An antibody that binds this site has to satisfy two kinds of chemistry at once. Much of the surface is greasy, with phenylalanines, valines and a tyrosine that want close, water-excluding contact. Threaded through it are histidines, an arginine and a few acidic residues, which want polar or charged partners. The target is a DUF952 domain-containing protein from Chloroflexota, and the binder is an antibody Fv with a heavy chain (HC) and a light chain (LC). Every structure and every binding outcome here is computed; none has been measured.

Target sequence: MIYHIVPKQVWQEQPSGQPYRHASLESEGFIHCTGTPPLLVRVANHFYGDVPGDFAILCIDEAKVQAPVQWEPVGEHEFPHIYGPLNLDAVMGVVAFPRNALGKFLLPPELTEE

Starting design: VH: QVQLVQSGAEVKKPGSSVKVSCKASGGSISDNPVSWVRQAPGQGLEWMGWILPDFGYTNYAQKFQGRVIITADESSNTAYMELNSLKSEDTAVYYCAKARYIIDVRTGHILSAVMDIWGQGTMVTVSS VL: DIVLTQTPLSLPVSLGDQASISCRSSQSLDDSNGNFVLHWYLQKPGQSPKLLIYKVSDRASGVPDRFSGSGSGTDFTLKISRVEAEDLGVYFCSQTRFFKSVTFGAGTKLELK

Residues are numbered straight along each chain as shown, not by an antibody scheme. In the starting design, HC CDR-H2 and CDR-H3 supply most of the contacts, and the LC adds a few at the edge. Each design below is compared with the parent, meaning the best design so far. A change is carried forward only if its design replaces the parent.

## HC F55 to leucine

F55 is in CDR-H2, against a mixed patch of the target. Can a smaller, non-aromatic greasy side chain do its job in F55->L?

Result: No; the modelled interaction gets much weaker, and the parent stays. In the parent, F55 packs on the target's R42, V43, H46 and F47, and its backbone hydrogen-bonds with the backbone of E76. With L55, the model no longer places the antibody confidently. Leucine is still hydrophobic, so the likely loss is the flat aromatic ring, which suits neighbours such as H46 and F47.

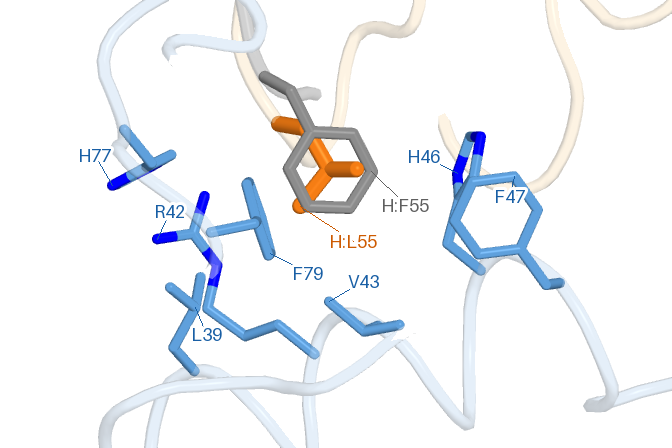
HC F55->L, with the old side chain in gray, the new one in orange and target residues including R42, V43, H46 and F47 in blue. Each close-up shows one of several predicted models, with close polar atoms joined by dashes; the text follows the consensus of the predictions, so the two can differ.

## HC L52 and Y57, with LC S32

Three changes arrive together: HC L52->F and Y57->D in CDR-H2, and LC S32->T in CDR-L1. Does the new set suit the site better?

Result: This design is far less likely to bind, by the model, so none of the three is kept. Before the changes, Y57 packs on the target's V74 and G75, LC S32 packs on E26, and L52 only grazes H46 and F47. Afterwards there is no reliable placement to read contacts from. Putting a charged aspartate beside V74 is a plausible problem, but the trial cannot separate it from the other two changes.

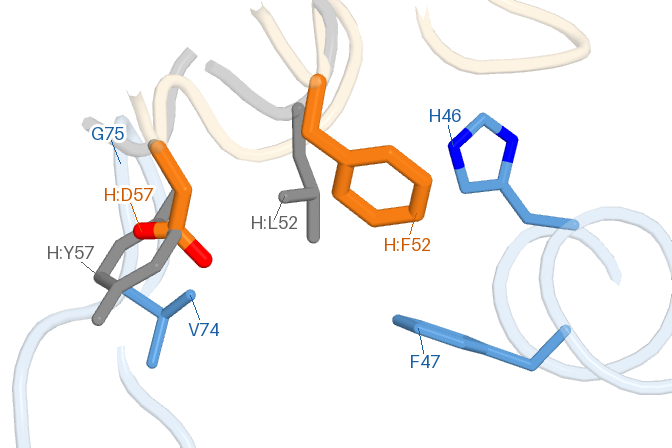
HC Y57->D and L52->F, drawn with the target's H46, F47, V74 and G75.

## HC S30 and I103, with LC S32

The next design combines HC S30->D in CDR-H1, HC I103->L in CDR-H3 and LC S32->R. The arginine would sit near the target's acidic E26. Is that trio an improvement?

Result: The modelled interaction becomes much weaker, and the parent is unchanged. In the parent, I103 packs on the target's Y48 and V51, LC S32 packs on E26, and S30 has only a marginal contact with H46. The changed design has no dependable pose. Opposite charges at LC position 32 and E26 look attractive on paper, yet they don't rescue this combination, and nothing here shows which change does the harm.

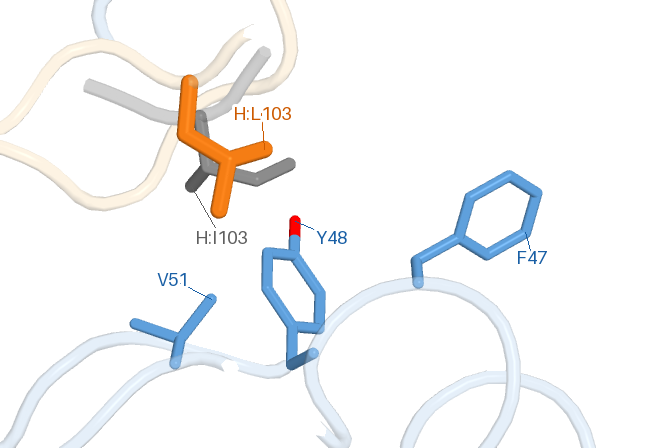
HC I103->L, drawn with the target's F47, Y48 and V51.

## HC G108 to alanine

G108 is in CDR-H3 and reaches the target only through its backbone, which hydrogen-bonds to Y48. What does one added methyl group do in G108->A?

Result: The design is far more likely to bind, by the model, and A108 is carried forward into a new parent. The backbone hydrogen bond to the target's Y48 remains, and the alanine now packs on P7 and Y48 as well. Elsewhere, HC D54 gains a salt bridge with R42 but no longer packs on H46, and LC F99 loses its packing on V74. The likely benefit is a small hydrophobic contact gained without giving up the backbone bond.

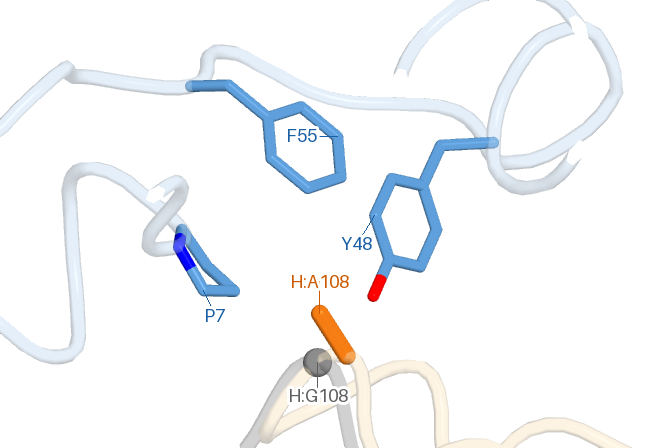
HC G108->A, drawn with the target's P7, Y48 and F55.

## HC F55 to arginine

Back at F55, the test is now a long, positively charged side chain. Can F55->R work among these target residues?

Result: It cannot, by the model: the interaction is much weaker, and F55 stays. The parent's F55 packs on the target's R42, V43, H46, F47 and F79, and keeps its backbone bond with E76. With R55, the predicted complex loses its definition. The probable reason is charge, since arginine replaces a greasy ring in a largely greasy patch and brings a second positive charge near R42.

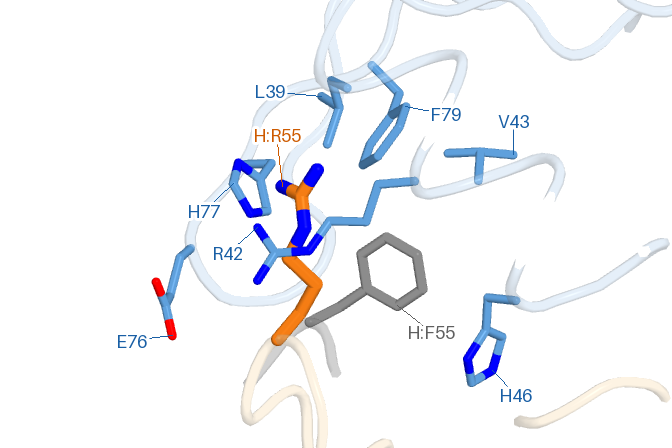
HC F55->R, laid onto the parent's pose, with target residues including R42, V43, H46 and F79.

## HC L52, V105 and H109

This design changes L52->T in CDR-H2, plus V105->D and H109->E in CDR-H3. Two of the three add negative charge. How does the site take it?

Result: Badly; the design is far less likely to bind, by the model, and the parent carries on. There, V105 packs on the target's V51, while H109 packs on H22, A23 and S24 and hydrogen-bonds to S27. L52 makes only slight contact with H46. None of this can be traced in the new design, whose placement is uncertain. Aspartate is a poor match for V51, which may contribute, but the three effects are not separated.

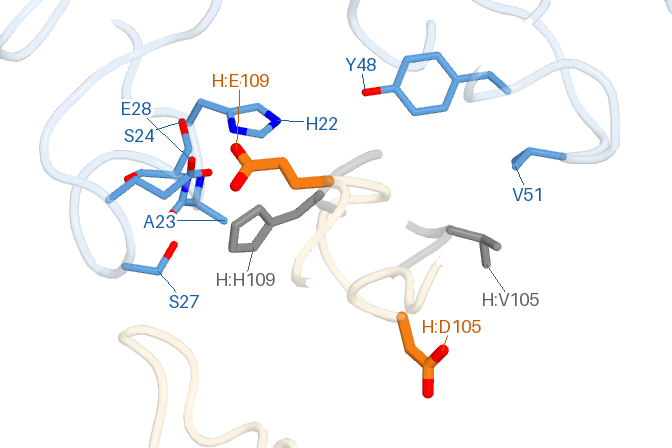
HC H109->E and V105->D, laid onto the parent's pose, with target residues including H22, S27 and V51.

## HC L52 to alanine

L52 lies at the margin of the interface, lightly touching the target's H46. Is its bulk needed, or will L52->A do?

Result: The modelled interaction gets weaker, though not drastically, and L52 stays. A52 has no lasting contact with the target, while neighbouring D54 gains packing on H46. A faint contact is lost and another gained, so the contacts alone don't explain the result. Leucine's bulk may help support the loop around it, but that is only a guess.

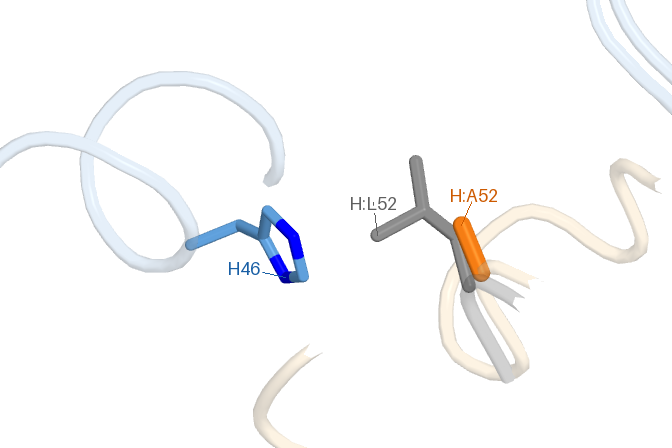
HC L52->A, drawn beside the target's H46.

## HC Y57, I103 and A108

Here Y57->H, I103->V and A108->G are made together, the last returning position 108 to glycine. Do two new side chains make up for the lost methyl?

Result: They don't; the design is far less likely to bind, by the model, and A108 remains in the parent. H57 still packs on the target's V74 and G75, and its side chain adds a hydrogen bond to the backbone of G75. V103 keeps the packing on Y48 and V51. G108 keeps its backbone bond to Y48 but loses the packing on P7 and Y48, and D54's salt bridge with R42 disappears. Those losses may matter most, though the trial doesn't isolate them.

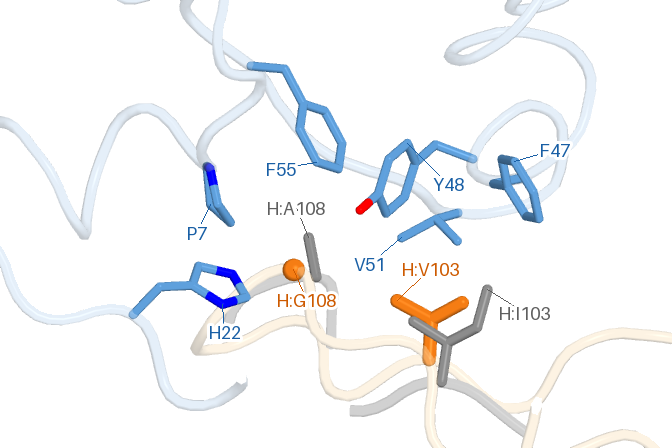
HC A108->G and I103->V, with target residues including P7, Y48 and V51.

## HC S30, D31 and Y101

Now S30->D and D31->T in CDR-H1 are joined by Y101->N in CDR-H3. Can asparagine stand in for tyrosine while CDR-H1 is altered?

Result: The modelled interaction is much weaker, and all three changes are dropped. In the parent, Y101 hydrogen-bonds to the target's H46 and packs on H46 and F47, whereas S30 and D31 have only passing contact with H46. The new design gives no trustworthy pose. Asparagine is polar but has no aromatic ring, so loss of packing is a reasonable suspicion, not a demonstrated cause.

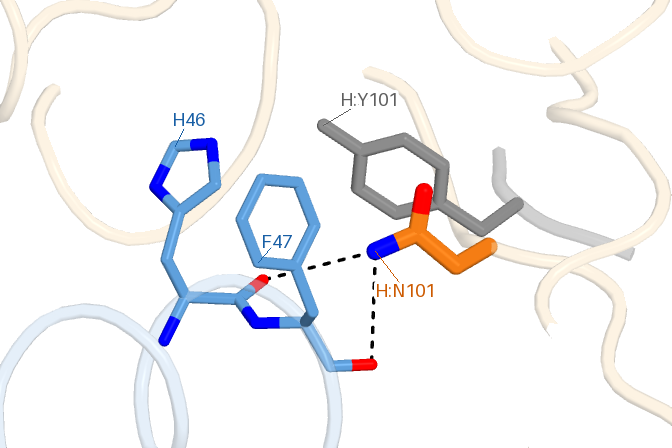
HC Y101->N, drawn with the target's H46 and F47.

## HC N32 and D54

N32->G in CDR-H1 is paired with D54->E in CDR-H2. Glutamate keeps aspartate's negative charge on a longer side chain. Does the extra reach help near the target's R42?

Result: The pair is more likely to bind, by the model, and both changes enter the new parent. E54 keeps the salt bridge with R42, adds a backbone hydrogen bond to it and packs on H46, in place of D54's hydrogen bond to H46. F55 also gains packing on L39 and H77. G32, like N32, hardly meets H46. The contacts point towards E54 as the helpful change, but the two were not tested apart.

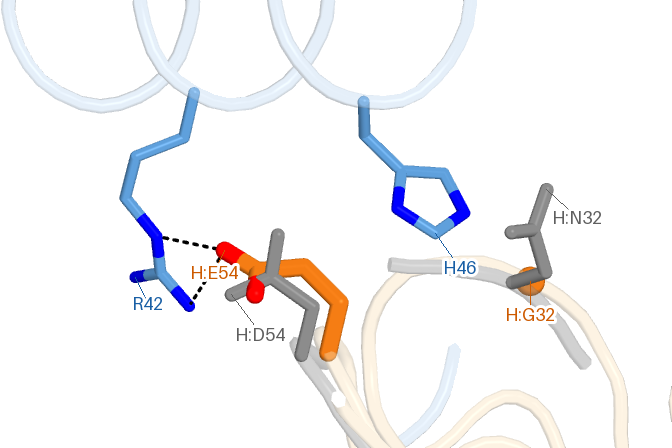
HC D54->E and N32->G, drawn with the target's R42 and H46.

## HC Y57 and T107, with LC F99

Histidine returns at position 57 in new company: HC Y57->H, HC T107->I in CDR-H3 and LC F99->M in CDR-L3. What does this set do?

Result: The modelled interaction gets stronger, and all three changes are carried forward. H57 packs on the target's V74 and G75 and hydrogen-bonds to the backbone of G75. LC M99 packs on V74, where F99 had only a slight contact with F47. I107 keeps the backbone hydrogen bond to H22, and A108 gains one of its own, although I103 loses its packing on V51. The added contacts around V74 and G75 fit the gain, but credit belongs to the set.

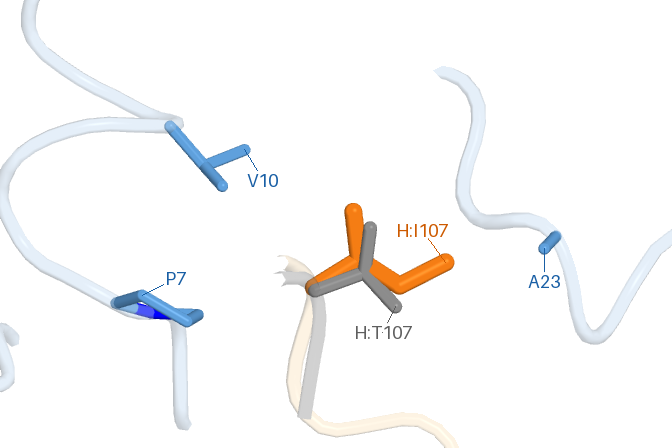
HC T107->I, drawn with the target's P7, V10 and A23.

## HC A108, with LC M99

If a methyl group fits at position 108, would more bulk be better? This design has HC A108->L and LC M99->I.

Result: It is less likely to bind, by the model, so A108 and M99 stay. L108 keeps the backbone bonds to the target's H22 and Y48 and packs more widely, on I5, V6, P7, Y48 and F55. LC I99, however, loses steady contact with V74. More packing at one position doesn't guarantee a better design. Leucine may be too large here, or the light-chain loss may matter; the pair leaves both open.

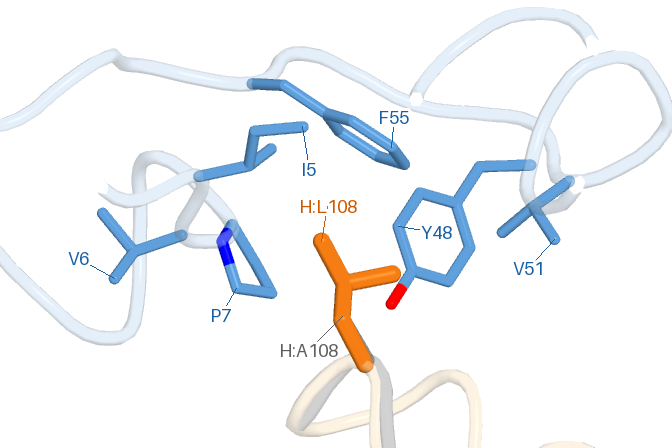
HC A108->L, with target residues including I5, V6, P7, Y48 and F55.

## HC D31, L52 and Y101

Y101->W tries a larger aromatic ring in CDR-H3, alongside D31->T and L52->Q. Can tryptophan take over from tyrosine?

Result: In this combination the modelled interaction is much weaker, and the parent holds. Yet W101 keeps both the hydrogen bond to the target's H46 and the packing on H46 and F47. T31 still only skims H46, and Q52 loses its light contact there. I103 gains packing on F47, while LC F98 moves its packing from F47 to S27. These modest shifts don't account for so large a drop.

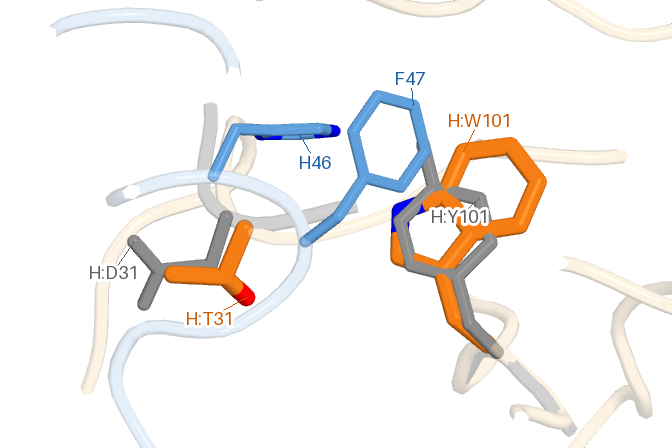
HC Y101->W and D31->T, drawn with the target's H46 and F47.

## HC E54 and I110, with LC F98

Three contact residues change at once: HC E54->H, HC I110->S and LC F98->Y. Does the interface tolerate it?

Result: The design is far less likely to bind, by the model, and nothing is kept. The parent's E54 forms a salt bridge with the target's R42 and packs on H46, I110 packs on F47 and Y48, and LC F98 packs on F47. The altered design can't be positioned with confidence. Histidine cannot supply glutamate's negative charge and serine offers little greasy surface, so either could hurt, but their shares are unknown.

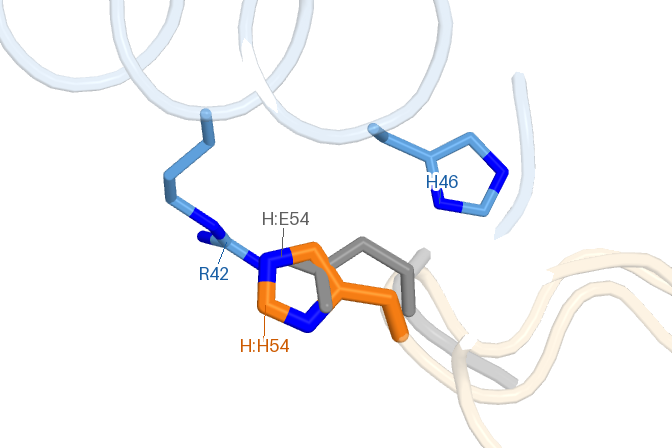
HC E54->H, laid onto the parent's pose beside the target's R42 and H46.

## HC R106 and I110, with LC S32

This set is HC R106->P, HC I110->H and LC S32->V. Is a histidine at 110 useful against the target's F47 and Y48?

Result: The modelled interaction gets weaker, and the parent stays. H110 keeps the packing on F47 and Y48 and adds a side-chain hydrogen bond to the backbone of F47. Other contacts suffer: I103 loses Y48, V105 loses V51, and I107 loses its backbone bond to H22. LC V32 packs on E26 but cannot replace serine's hydrogen bond to it. P106, like R106, has only fleeting contact with P7 and V10. The losses in CDR-H3 probably outweigh the gain, whichever change causes them.

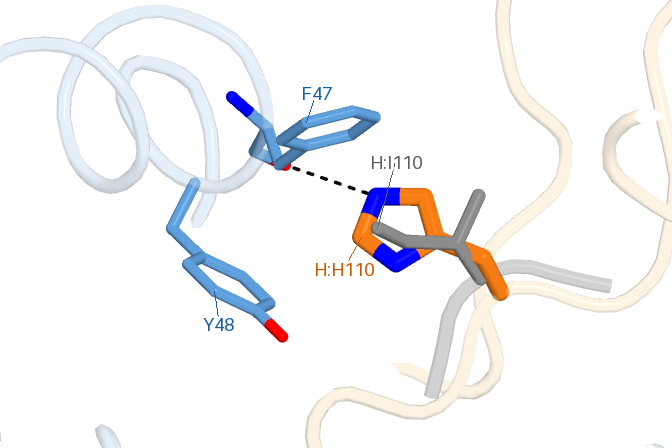
HC I110->H, drawn with the target's F47 and Y48.

## HC E54 and Y101

Two changes remove polar features: E54->R reverses a charge, and Y101->F removes a hydroxyl. How much does the design depend on them?

Result: Together they make it far less likely to bind, by the model, so E54 and Y101 remain. The parent's E54 has its salt bridge with the target's R42, and Y101 hydrogen-bonds to H46. The new design shows no settled arrangement. Arginine facing arginine should repel, which probably contributes, but the loss of the hydroxyl is tested only alongside it.

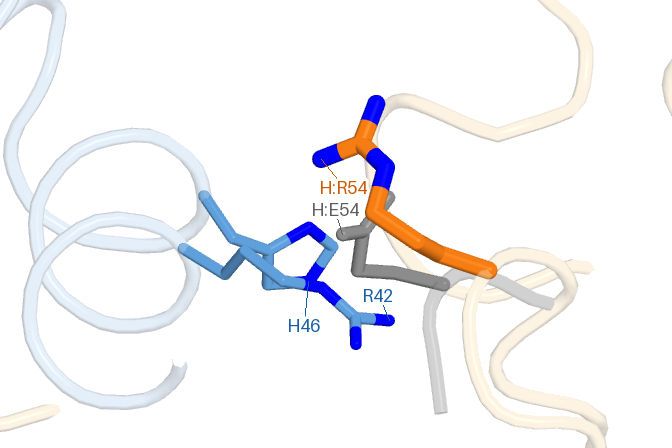
HC E54->R, laid onto the parent's pose beside the target's R42 and H46.

## HC A108 to glycine

Finally, A108->G is made alone in the improved parent. Does the methyl group still matter with the other changes in place?

Result: It does; without it the modelled interaction is much weaker, and A108 stays. G108 keeps the backbone bond to the target's Y48 but loses the packing on P7 and Y48 and the backbone bond to H22. I107 loses its backbone bond to H22 too. The methyl group's small greasy contact is the likely anchor, perhaps also helping this stretch of CDR-H3 stay in place.

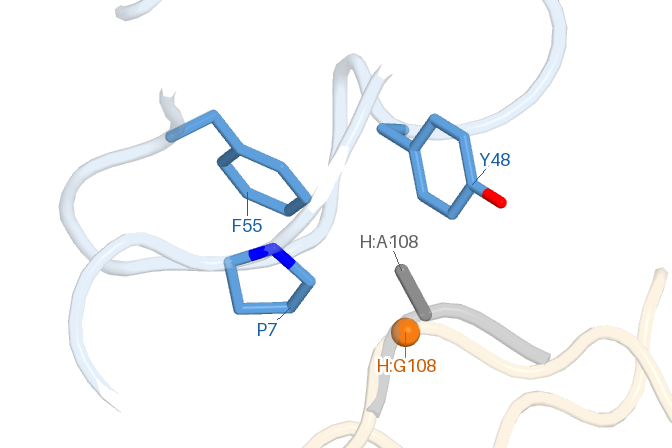
HC A108->G, drawn with the target's P7, Y48 and F55.

## The final design

The best design is the parent that emerged from the HC Y57, HC T107 and LC F99 changes. Relative to the start it carries HC N32->G, D54->E, Y57->H, T107->I and G108->A, and LC F99->M. By the model, it is far more likely to bind than the starting design.

Final design: VH: QVQLVQSGAEVKKPGSSVKVSCKASGGSISDGPVSWVRQAPGQGLEWMGWILPEFGHTNYAQKFQGRVIITADESSNTAYMELNSLKSEDTAVYYCAKARYIIDVRIAHILSAVMDIWGQGTMVTVSS VL: DIVLTQTPLSLPVSLGDQASISCRSSQSLDDSNGNFVLHWYLQKPGQSPKLLIYKVSDRASGVPDRFSGSGSGTDFTLKISRVEAEDLGVYFCSQTRFMKSVTFGAGTKLELK

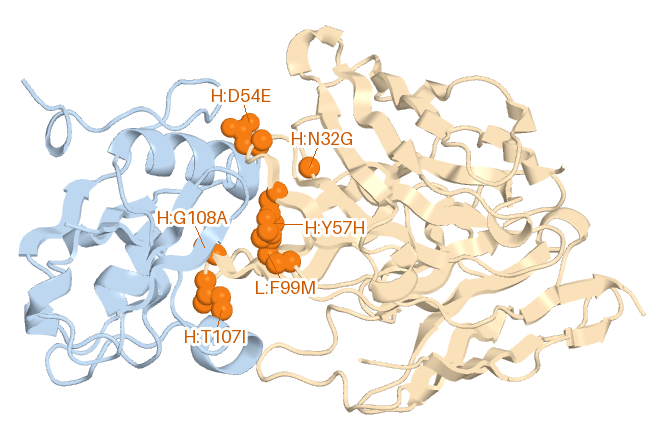
The whole final complex, with the target in pale blue, the binder in pale orange and the side chains that differ from the start as orange spheres.

## What this target wants from a binder

The predictions favor an aromatic anchor at HC 55, amid the target's V43, H46, F47, H77 and F79. Phenylalanine is the best residue tried; leucine and arginine each fail alone. At HC 108 they favor alanine. Glycine is much worse in both single comparisons, while leucine has been tried only with a light-chain change, so its penalty is less certain.

Near the target's R42, a negative charge at HC 54 looks right. Glutamate arrives in a winning pair, and histidine and arginine appear only in losing combinations. Tyrosine is the safest choice at HC 101, where it both packs and hydrogen-bonds, though its replacements were never tested alone. L52 is worth keeping despite its slight contact, since alanine alone weakens the prediction.

Around V74 and G75, histidine at HC 57 and methionine at LC 99 make sensible contacts, but histidine appears in both a losing and a winning set. In the rest of CDR-H3, the parent's greasy residues at 103, 105 and 110 and its histidine at 109 remain the favored choices, with the evidence against alternatives coming only from combinations. The broad advice is to match grease with grease, put negative charge by R42, and avoid assuming that a bigger side chain or one extra hydrogen bond will improve the whole interface.